# Design review: a minibinder against a Sulfolobaceae FkbM-family methyltransferase

Target, an FkbM-family methyltransferase from Sulfolobaceae (possibly one domain of it): MSLFRYGGLRIEIPIGYEYVYYSTFIVGEYDFLRFKKEDTVLDAGAFIGDFTVKIARKVKEVVAVEPLPWAFKILKRNVEVNELKNVTLVNKALYDEDGIKIRISDEGVGSKVSNEGIEVTTTTIESLGKFSVVKMDIEGTEGRLIKGNWLNSVREIAMELHGNEKLLVYRQC

Starting binder, 67 residues: ESEELREFARELAREFPDLSRAEAERIARTFLRLIEESGGPSSISPKQLRKALRVFARVFLAERRLR

Here is the predicted structure of the unmutated complex.
């Protein structure tokens, strides 16, 4: 584990994932998102919590969703060391069906549904609440989710498309 | 301009055909300045650094599309 600092924030990052610090904090991968104090944010595919930690103090609340148990432990630790009180942690996979079991590959940021791998429980975005801002990086299940009722409350989305690694930004006026 | 900047710009131009040569050079230059100014750990591998460079290029393209 490497410790990184950004302003008054601390982020612990696994060896081999140091680029996450540079991408989120230095480059500002999601800095085009415009947060408001009243925002309810979904961090879909939170991984180790870099995005959540960076933005939690700017918004009303964050729901951080990470299916991989080892990444979720680090996510939880990063929320705790920054004393963030407005973060709800969810150790489930976002899916279009709630409460079922699926298997995902254990490839860190590249984890995806597979016939092999770790068994995890699913949840839907709708069951987690209503969100005004969504960051989504869940490796190939985005297409199942983009037609849901959860979009009705969303003002801004940042989504990474698997396969082409494009960062899509959508903004409702 | 440094040899590292030229190498990064060439990599970006190859990997991101939607970038002009001038855009690839600007991305590489801005990225290297951000890294130098960051005060982050000196132990990041070249491979990890290039992953972050590609993220920056994708951000540039996404922001260009918003305009």
């Amino acid at each position: 584990m490497s410790l990184f600092r950004y302003g008054g924030l601390r982020i612990e990052i696994p060896i081999g994932y140091e680029y996450v610090y540079y991408s989120t904090f230095i480059v500002g991968e999601y800095d085009f998102l415009r947060f408001k104090k009243e925002d309810t944010v979904l961090d879909a595919g939170a991984f180790i919590g870099d995005f959540t930690v960076k933005i939690a103090r700017k918004v009303k609340e964050v729901v951080a969703v990470e299916p991989l148990p080892w990444a979720f432990k680090i996510l939880k630790r990063n929320v705790e060391v920054n004393e963030l009180k407005n973060v709800t942690l969810v150790n489930k996979a976002l899916y279009d069906e709630d409460g079922i079991k699926i298997r995902i590959s254990d490839e860190g940021v590249g984890s995806k549904v597979s016939n092999e791998g770790i068994e995890v429980t699913t949840t839907t975005i709708e069951s987690l609440g209503k969100f005004s801002v969504v960051k989504m990086d869940i490796e190939g299940t985005e297409g199942r989710l983009i037609k849901g009722n959860w979009l009705n409350s969303v003002r801004e989305i940042a989504m990474e498309l698997h396969g082409n690694e494009k960062l899509l930004v959508y903004r409702q006026c | 301009e440094s040899e590292e900047l030229r190498e990064f710009a060439r990599e970006l131009a190859r990997e991101f055909p939607d970038l002009s040569r001038a855009e690839a050079e600007r991305i590489a230059r801005t990225f290297l300045r951000l890294i130098e100014e960051s005060g982050g750990p000196s132990s990041i591998s070249p491979k990890q650094l290039r992953k972050a460079l590609r993220v920056f290029a994708r951000v540039f393209l996404a922001e260009r599309r918003l305009r």

The site on the target combined a helical stretch (Glu18, Tyr19, Tyr22, Ser23, Ile26, Val27), loop residues including Gly28, Glu29, Asp31 and Phe32, and strand residues including Phe4, Glu160, Leu167 and Val169. The starting binder met it with helices 2 and 3 and their connecting loop.

All structures and outcomes here were computed, and experiments might show otherwise. Each round was built on and compared with the best design so far, called the reference.

## Round 1: P41F/A62I

With P41F/A62I, binding was predicted to be better, and the variant became the reference. In binder helix 3, Ala62 had only grazed target Leu167, whereas Ile62 packed against target Phe32, Leu167 and Val169. In the binder loop, Pro41 had brushed target Tyr22, and Phe41 found no lasting partner. Binder Arg58 also gained salt bridges to target Glu29 and Glu160, and binder Leu66 reached target Phe32. Filling a hydrophobic patch with isoleucine seemed the likelier cause, although neither substitution was tested alone.

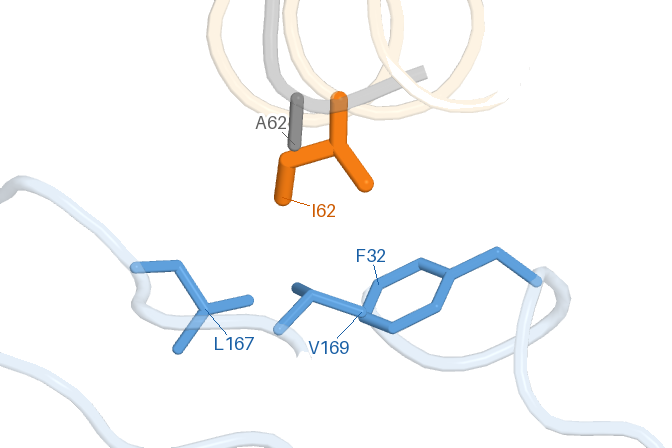
A62I, with the old side chain in gray, the new one in orange, and target Phe32, Leu167 and Val169 in blue. Throughout, dashed lines are the polar contacts of just the one model drawn; a bond that most other predictions lack is treated as absent in the text.

## Round 2: R58I

R58I gave a much worse predicted binder and was dropped. Arg58 in binder helix 3 had paired with target Glu29 and Glu160, and the variant could not be placed reliably on the target. Isoleucine presumably left those carboxylates without a compensating charge.

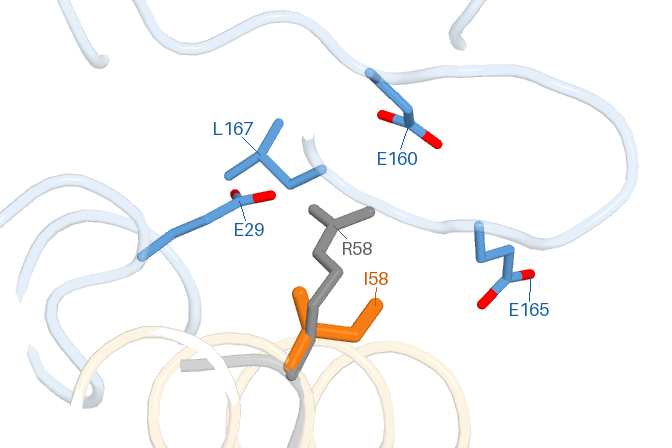
R58I laid onto the earlier design's pose, with target Glu29, Glu160, Glu165 and Leu167.

## Round 3: I44L/R58D

Once I44L/R58D was introduced, the modelled interaction weakened sharply, and the reference stood. Binder loop residue Ile44 had rested on target Glu18 and Tyr22, but the variant had no dependable binding mode. Aspartate at binder position 58 would face two target glutamates, making repulsion a more plausible cause than the conservative loop change.

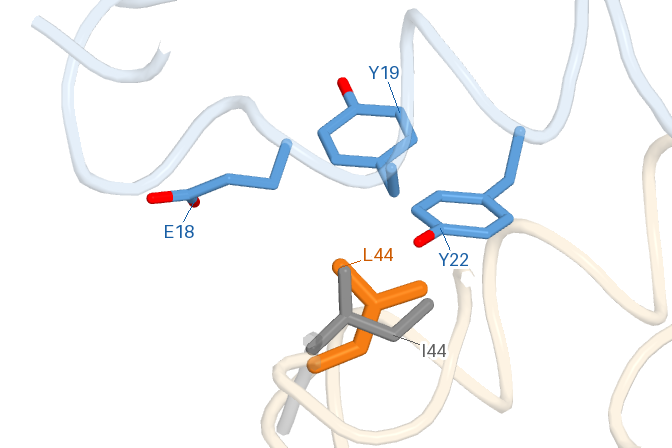
I44L laid onto the earlier design's pose, with target Glu18, Tyr19 and Tyr22.

## Round 4: F56L/R65L

When F56L/R65L was introduced into the reference, predicted binding weakened, and neither helix 3 substitution was kept. Binder Leu56 touched target Val27, as Phe56 had. Binder Leu65 lost the arginine's marginal contact with target Leu167 and Val169, while binder Gln48 gained packing against target Gly16. These small shifts did not clearly explain the decline.

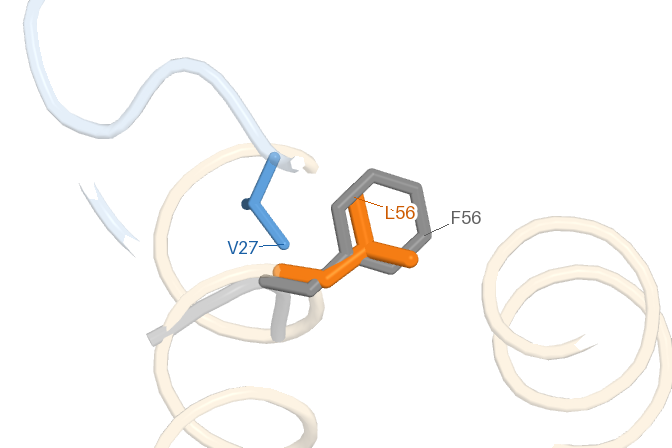
F56L beside target Val27.

## Round 5: K51I/F56I

The K51I/F56I variant showed far poorer predicted binding and was set aside. Both helix 3 positions kept their partners, Ile51 against target Tyr19 and Ile56 against target Val27, though binder Ile44 lost target Glu18. The contacts accounted poorly for so large a drop. Two β-branched residues may have strained the helix, or the aromatic ring may have supported the binder's fold.

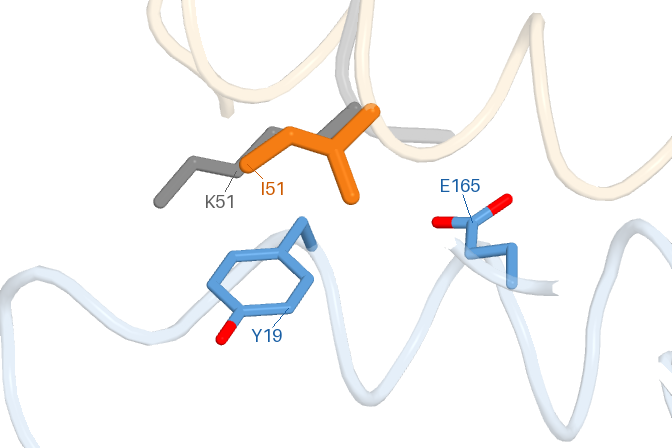
K51I with target Tyr19 and Glu165.

## Round 6: F31M/K51N

With F31M/K51N, binding was expected to be much poorer, so the reference was retained. Phe31 in binder helix 2 had covered target Val27, and binder Lys51 had lain against target Tyr19. No trustworthy complex emerged for the variant. Methionine lacks a rigid ring, and asparagine is short and a poor helix former, so either could have contributed.

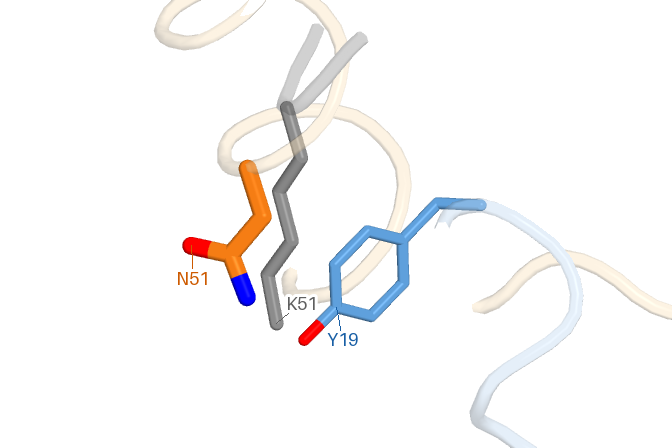
K51N beside target Tyr19.

## Round 7: L66I

L66I was predicted to be a roughly neutral change and was not adopted. Near the end of binder helix 3, Leu66 had packed against target Phe32 and Val169, while Ile66 only skimmed target Phe32 and Arg171. This edge of the interface apparently tolerated looser packing.

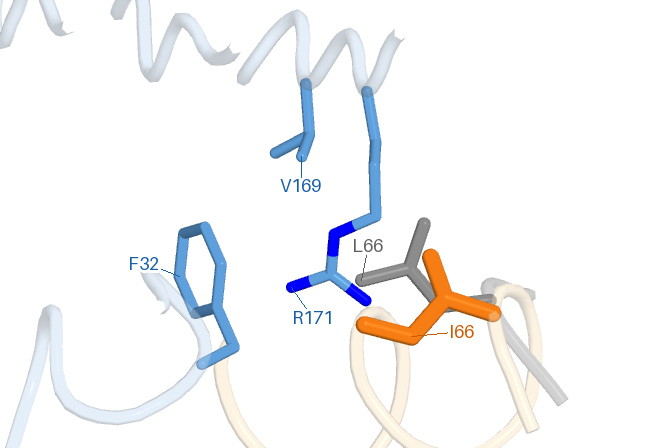
L66I with target Phe32, Val169 and Arg171.

## Round 8: V59K

Once V59K was introduced, the computed interaction strengthened, and the substitution was carried forward. Val59 in binder helix 3 had sat against target Glu29. Lys59 instead hydrogen-bonded to the backbone of target Val27 and Gly28 and packed against that glycine. Binder Gln48 also picked up target Gly16, and binder Arg58 target Leu167. The lysine probably helped by reaching exposed carbonyls at the end of the target helix, to which valine's side chain could not bond.

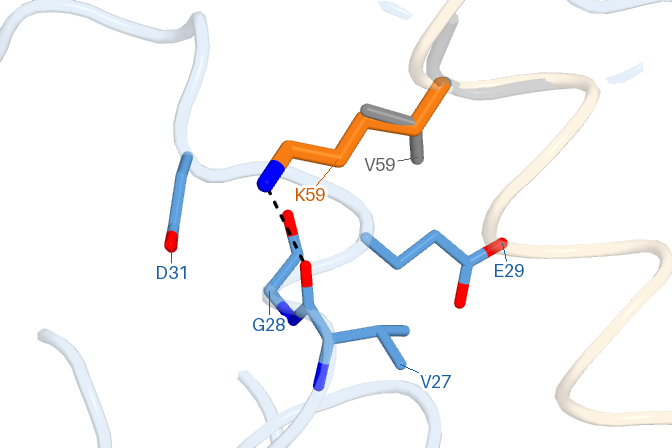
V59K with target Val27, Gly28, Glu29 and Asp31.

## Round 9: F56W/E63P

When F56W/E63P entered the reference, predicted binding fell steeply, and the pair was discarded. Binder Phe56 had contacted target Val27, and binder Glu63 had lightly touched target Phe32. The variant's placement was uncertain. Proline probably disrupted helix 3, and the bulkier tryptophan may also have fitted badly.

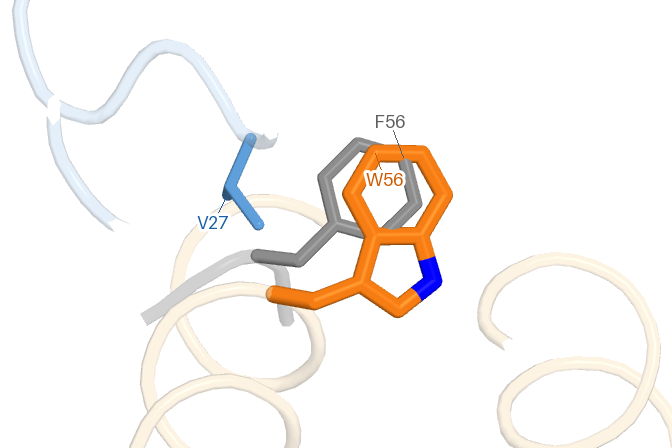
F56W beside target Val27.

## Round 10: S43R/I44L

The S43R/I44L variant showed better predicted binding and became the reference. In the binder loop, Ser43 had touched target Phe4, and Arg43 extended across both Phe4 and Tyr22 of the target. Binder Leu44 kept isoleucine's target partners, Glu18, Tyr19 and Tyr22. Arginine's long chain and flat guanidinium suit aromatic surfaces, but leucine may also have fitted better, so the credit could not be divided. The result did reinforce R58D as the likely problem in round 3.

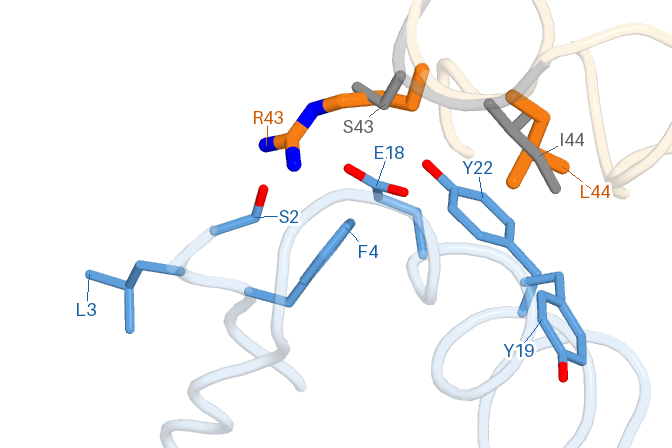
S43R/I44L with target residues including Phe4, Glu18, Tyr19 and Tyr22.

## Round 11: E63A

With E63A, binding was predicted to be poorer, and the glutamate stayed. Binder Glu63 had made only glancing contact with target Phe32, and Ala63 made none consistently. That small loss hardly explained the outcome, which may have reflected charge interactions within the binder.

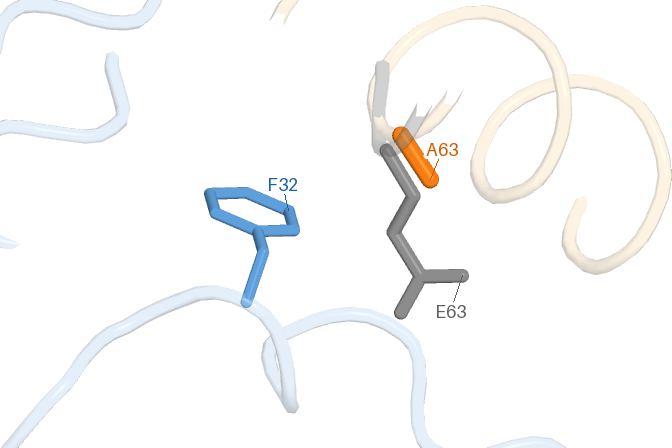
E63A beside target Phe32.

## Round 12: S38V

S38V yielded a worse predicted binder and was not kept. Ser38 in binder helix 2 had made a backbone hydrogen bond to target Tyr22 and packed against target Ile26. Val38 packed against both but lost the bond, while binder Lys59 added packing against target Val27. The extra nonpolar contact apparently did not repay the lost hydrogen bond.

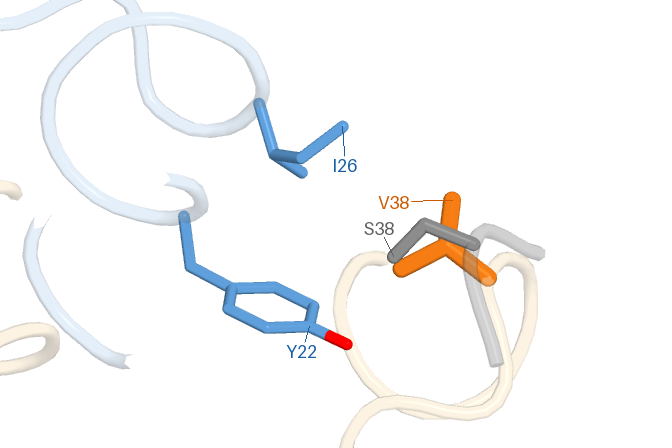
S38V with target Tyr22 and Ile26.

## Round 13: R43G/R58K

Once R43G/R58K was introduced, the modelled interaction weakened, leaving the reference in place. Binder Gly43 gave up target Phe4 and Tyr22 and scarcely reached target Glu18. Binder Lys58 kept the salt bridge to target Glu160 but lost target Glu29 and Leu167, suggesting that arginine's broader head spanned the acids better. Either loss could have mattered.

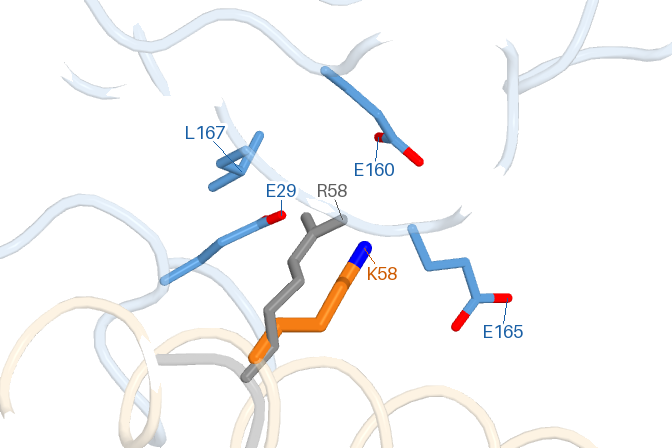
R58K with target Glu29, Glu160, Glu165 and Leu167.

## Round 14: L44D/Q48L

When L44D/Q48L was introduced, predicted binding was greatly weakened, and both substitutions were dropped. Binder Asp44 lost leucine's packing against target Glu18, Tyr19 and Tyr22, perhaps repelled by the glutamate. In binder helix 3, Leu48 still touched target Tyr19 but lacked glutamine's hydrogen bonds to target Glu18 and the Glu18–Tyr19 backbone. Binder Arg43 also left both its aromatic partners, suggesting that the loop had pulled away.

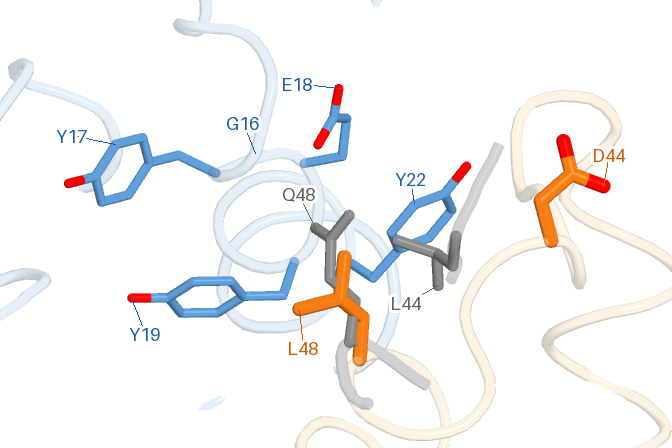
L44D/Q48L with target Gly16, Tyr17, Glu18, Tyr19 and Tyr22.

## Round 15: L44N/A52T

The L44N/A52T variant showed far poorer computed binding and was rejected. Binder Asn44 hydrogen-bonded to target Glu18 and the Glu18–Tyr19 backbone but no longer covered target Tyr22. Binder Gln48 lost its bonds to that same backbone and turned to target Gly16. In helix 3, Thr52 bonded to target Ser23, which alanine had only brushed, and binder Arg65 bonded to the backbone of target Val169. The new polar contacts seemingly displaced existing ones in part and could not replace leucine's packing.

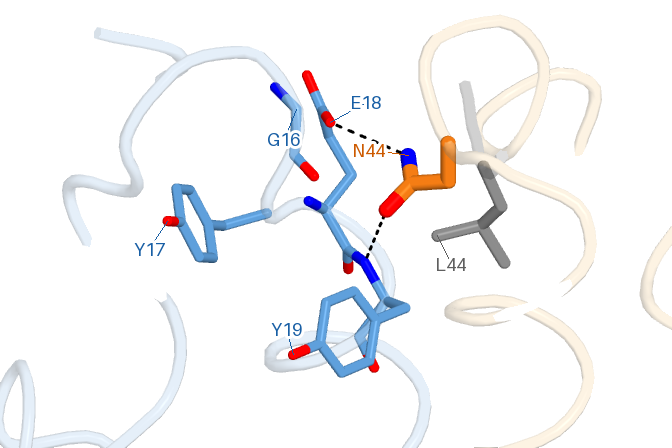
L44N, with the old binder laid onto the new pose, beside target Gly16, Tyr17, Glu18 and Tyr19.

## Round 16: L44Y/L66I

With L44Y/L66I, binding was expected to be far poorer, and the reference held. No reliable arrangement was found for the complex. Because L66I alone had been about neutral in an earlier reference, suspicion fell on binder Tyr44, possibly too large for leucine's place among target Glu18, Tyr19 and Tyr22.

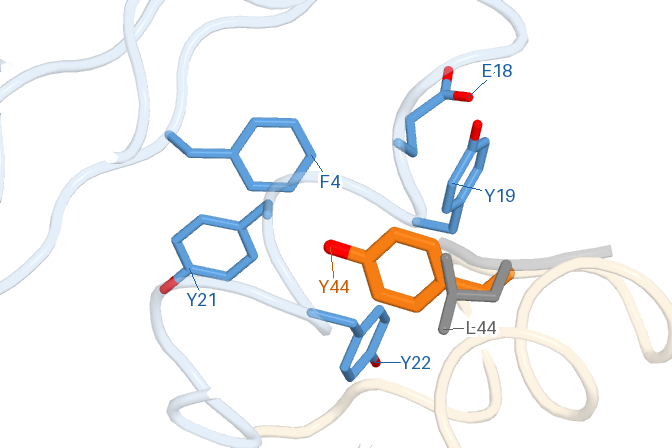
L44Y with target Phe4, Glu18, Tyr19, Tyr21 and Tyr22.

## Round 17: Q48R/K59R

Q48R/K59R was predicted to be about neutral and was not adopted. Binder Arg48 stayed against target Tyr19 but lost glutamine's hydrogen bonds. Binder Arg59 kept the bond to the target Val27 backbone and traded packing at target Gly28 for packing and a salt bridge with target Asp31. Among other shifts, binder Leu44 lost target Glu18, binder Lys51 lost target Tyr19, and binder Arg65 bonded to the target Val169 backbone. Gains and losses may have cancelled.

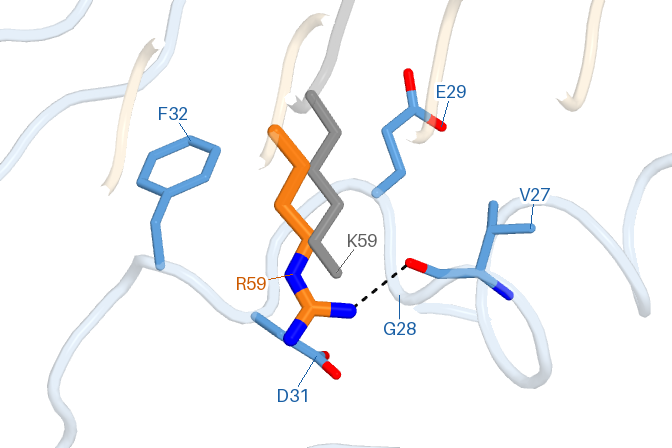
K59R with target Val27, Gly28, Glu29, Asp31 and Phe32.

## The resulting design: P41F/S43R/I44L/V59K/A62I

The best design came from round 10. It was predicted to bind far better than the start, with a confidently modelled interface.

Final sequence: ESEELREFARELAREFPDLSRAEAERIARTFLRLIEESGGFSRLSPKQLRKALRVFARKFLIERRLR

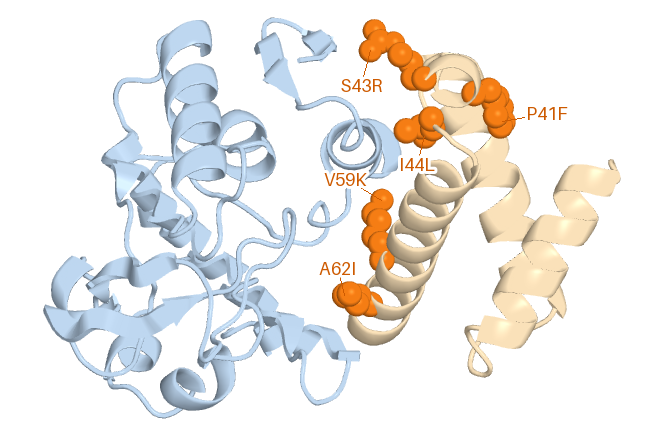
The final complex, with the target in pale blue, the binder in pale orange, and side chains that differ from the start as orange spheres.

## What this target wants from a binder

Along binder helix 3, the predictions favored arginine at 58 between target Glu29 and Glu160, and a long, positively charged hydrogen-bond donor at 59 for the backbone around target Val27. They also favored aliphatic residues at 62 and, less strictly, 66 over the patch formed by target Phe32, Leu167 and Val169.

Around target Glu18, Tyr19 and Tyr22, the preferred binder combination was arginine at 43, a medium-sized aliphatic residue at 44, glutamine at 48 to bond with the target backbone, and serine rather than valine at 38. Binder Phe31, Lys51 and Phe56 appeared worth keeping, although they were changed only in pairs. So did binder Glu63, for unclear reasons.

The predictions argued against removing or reversing the charge at binder position 58 and, on the evidence of paired substitutions, against aspartate, asparagine or tyrosine at 44 and proline within helix 3. Added contacts were not enough where they came at the expense of existing packing or backbone hydrogen bonds.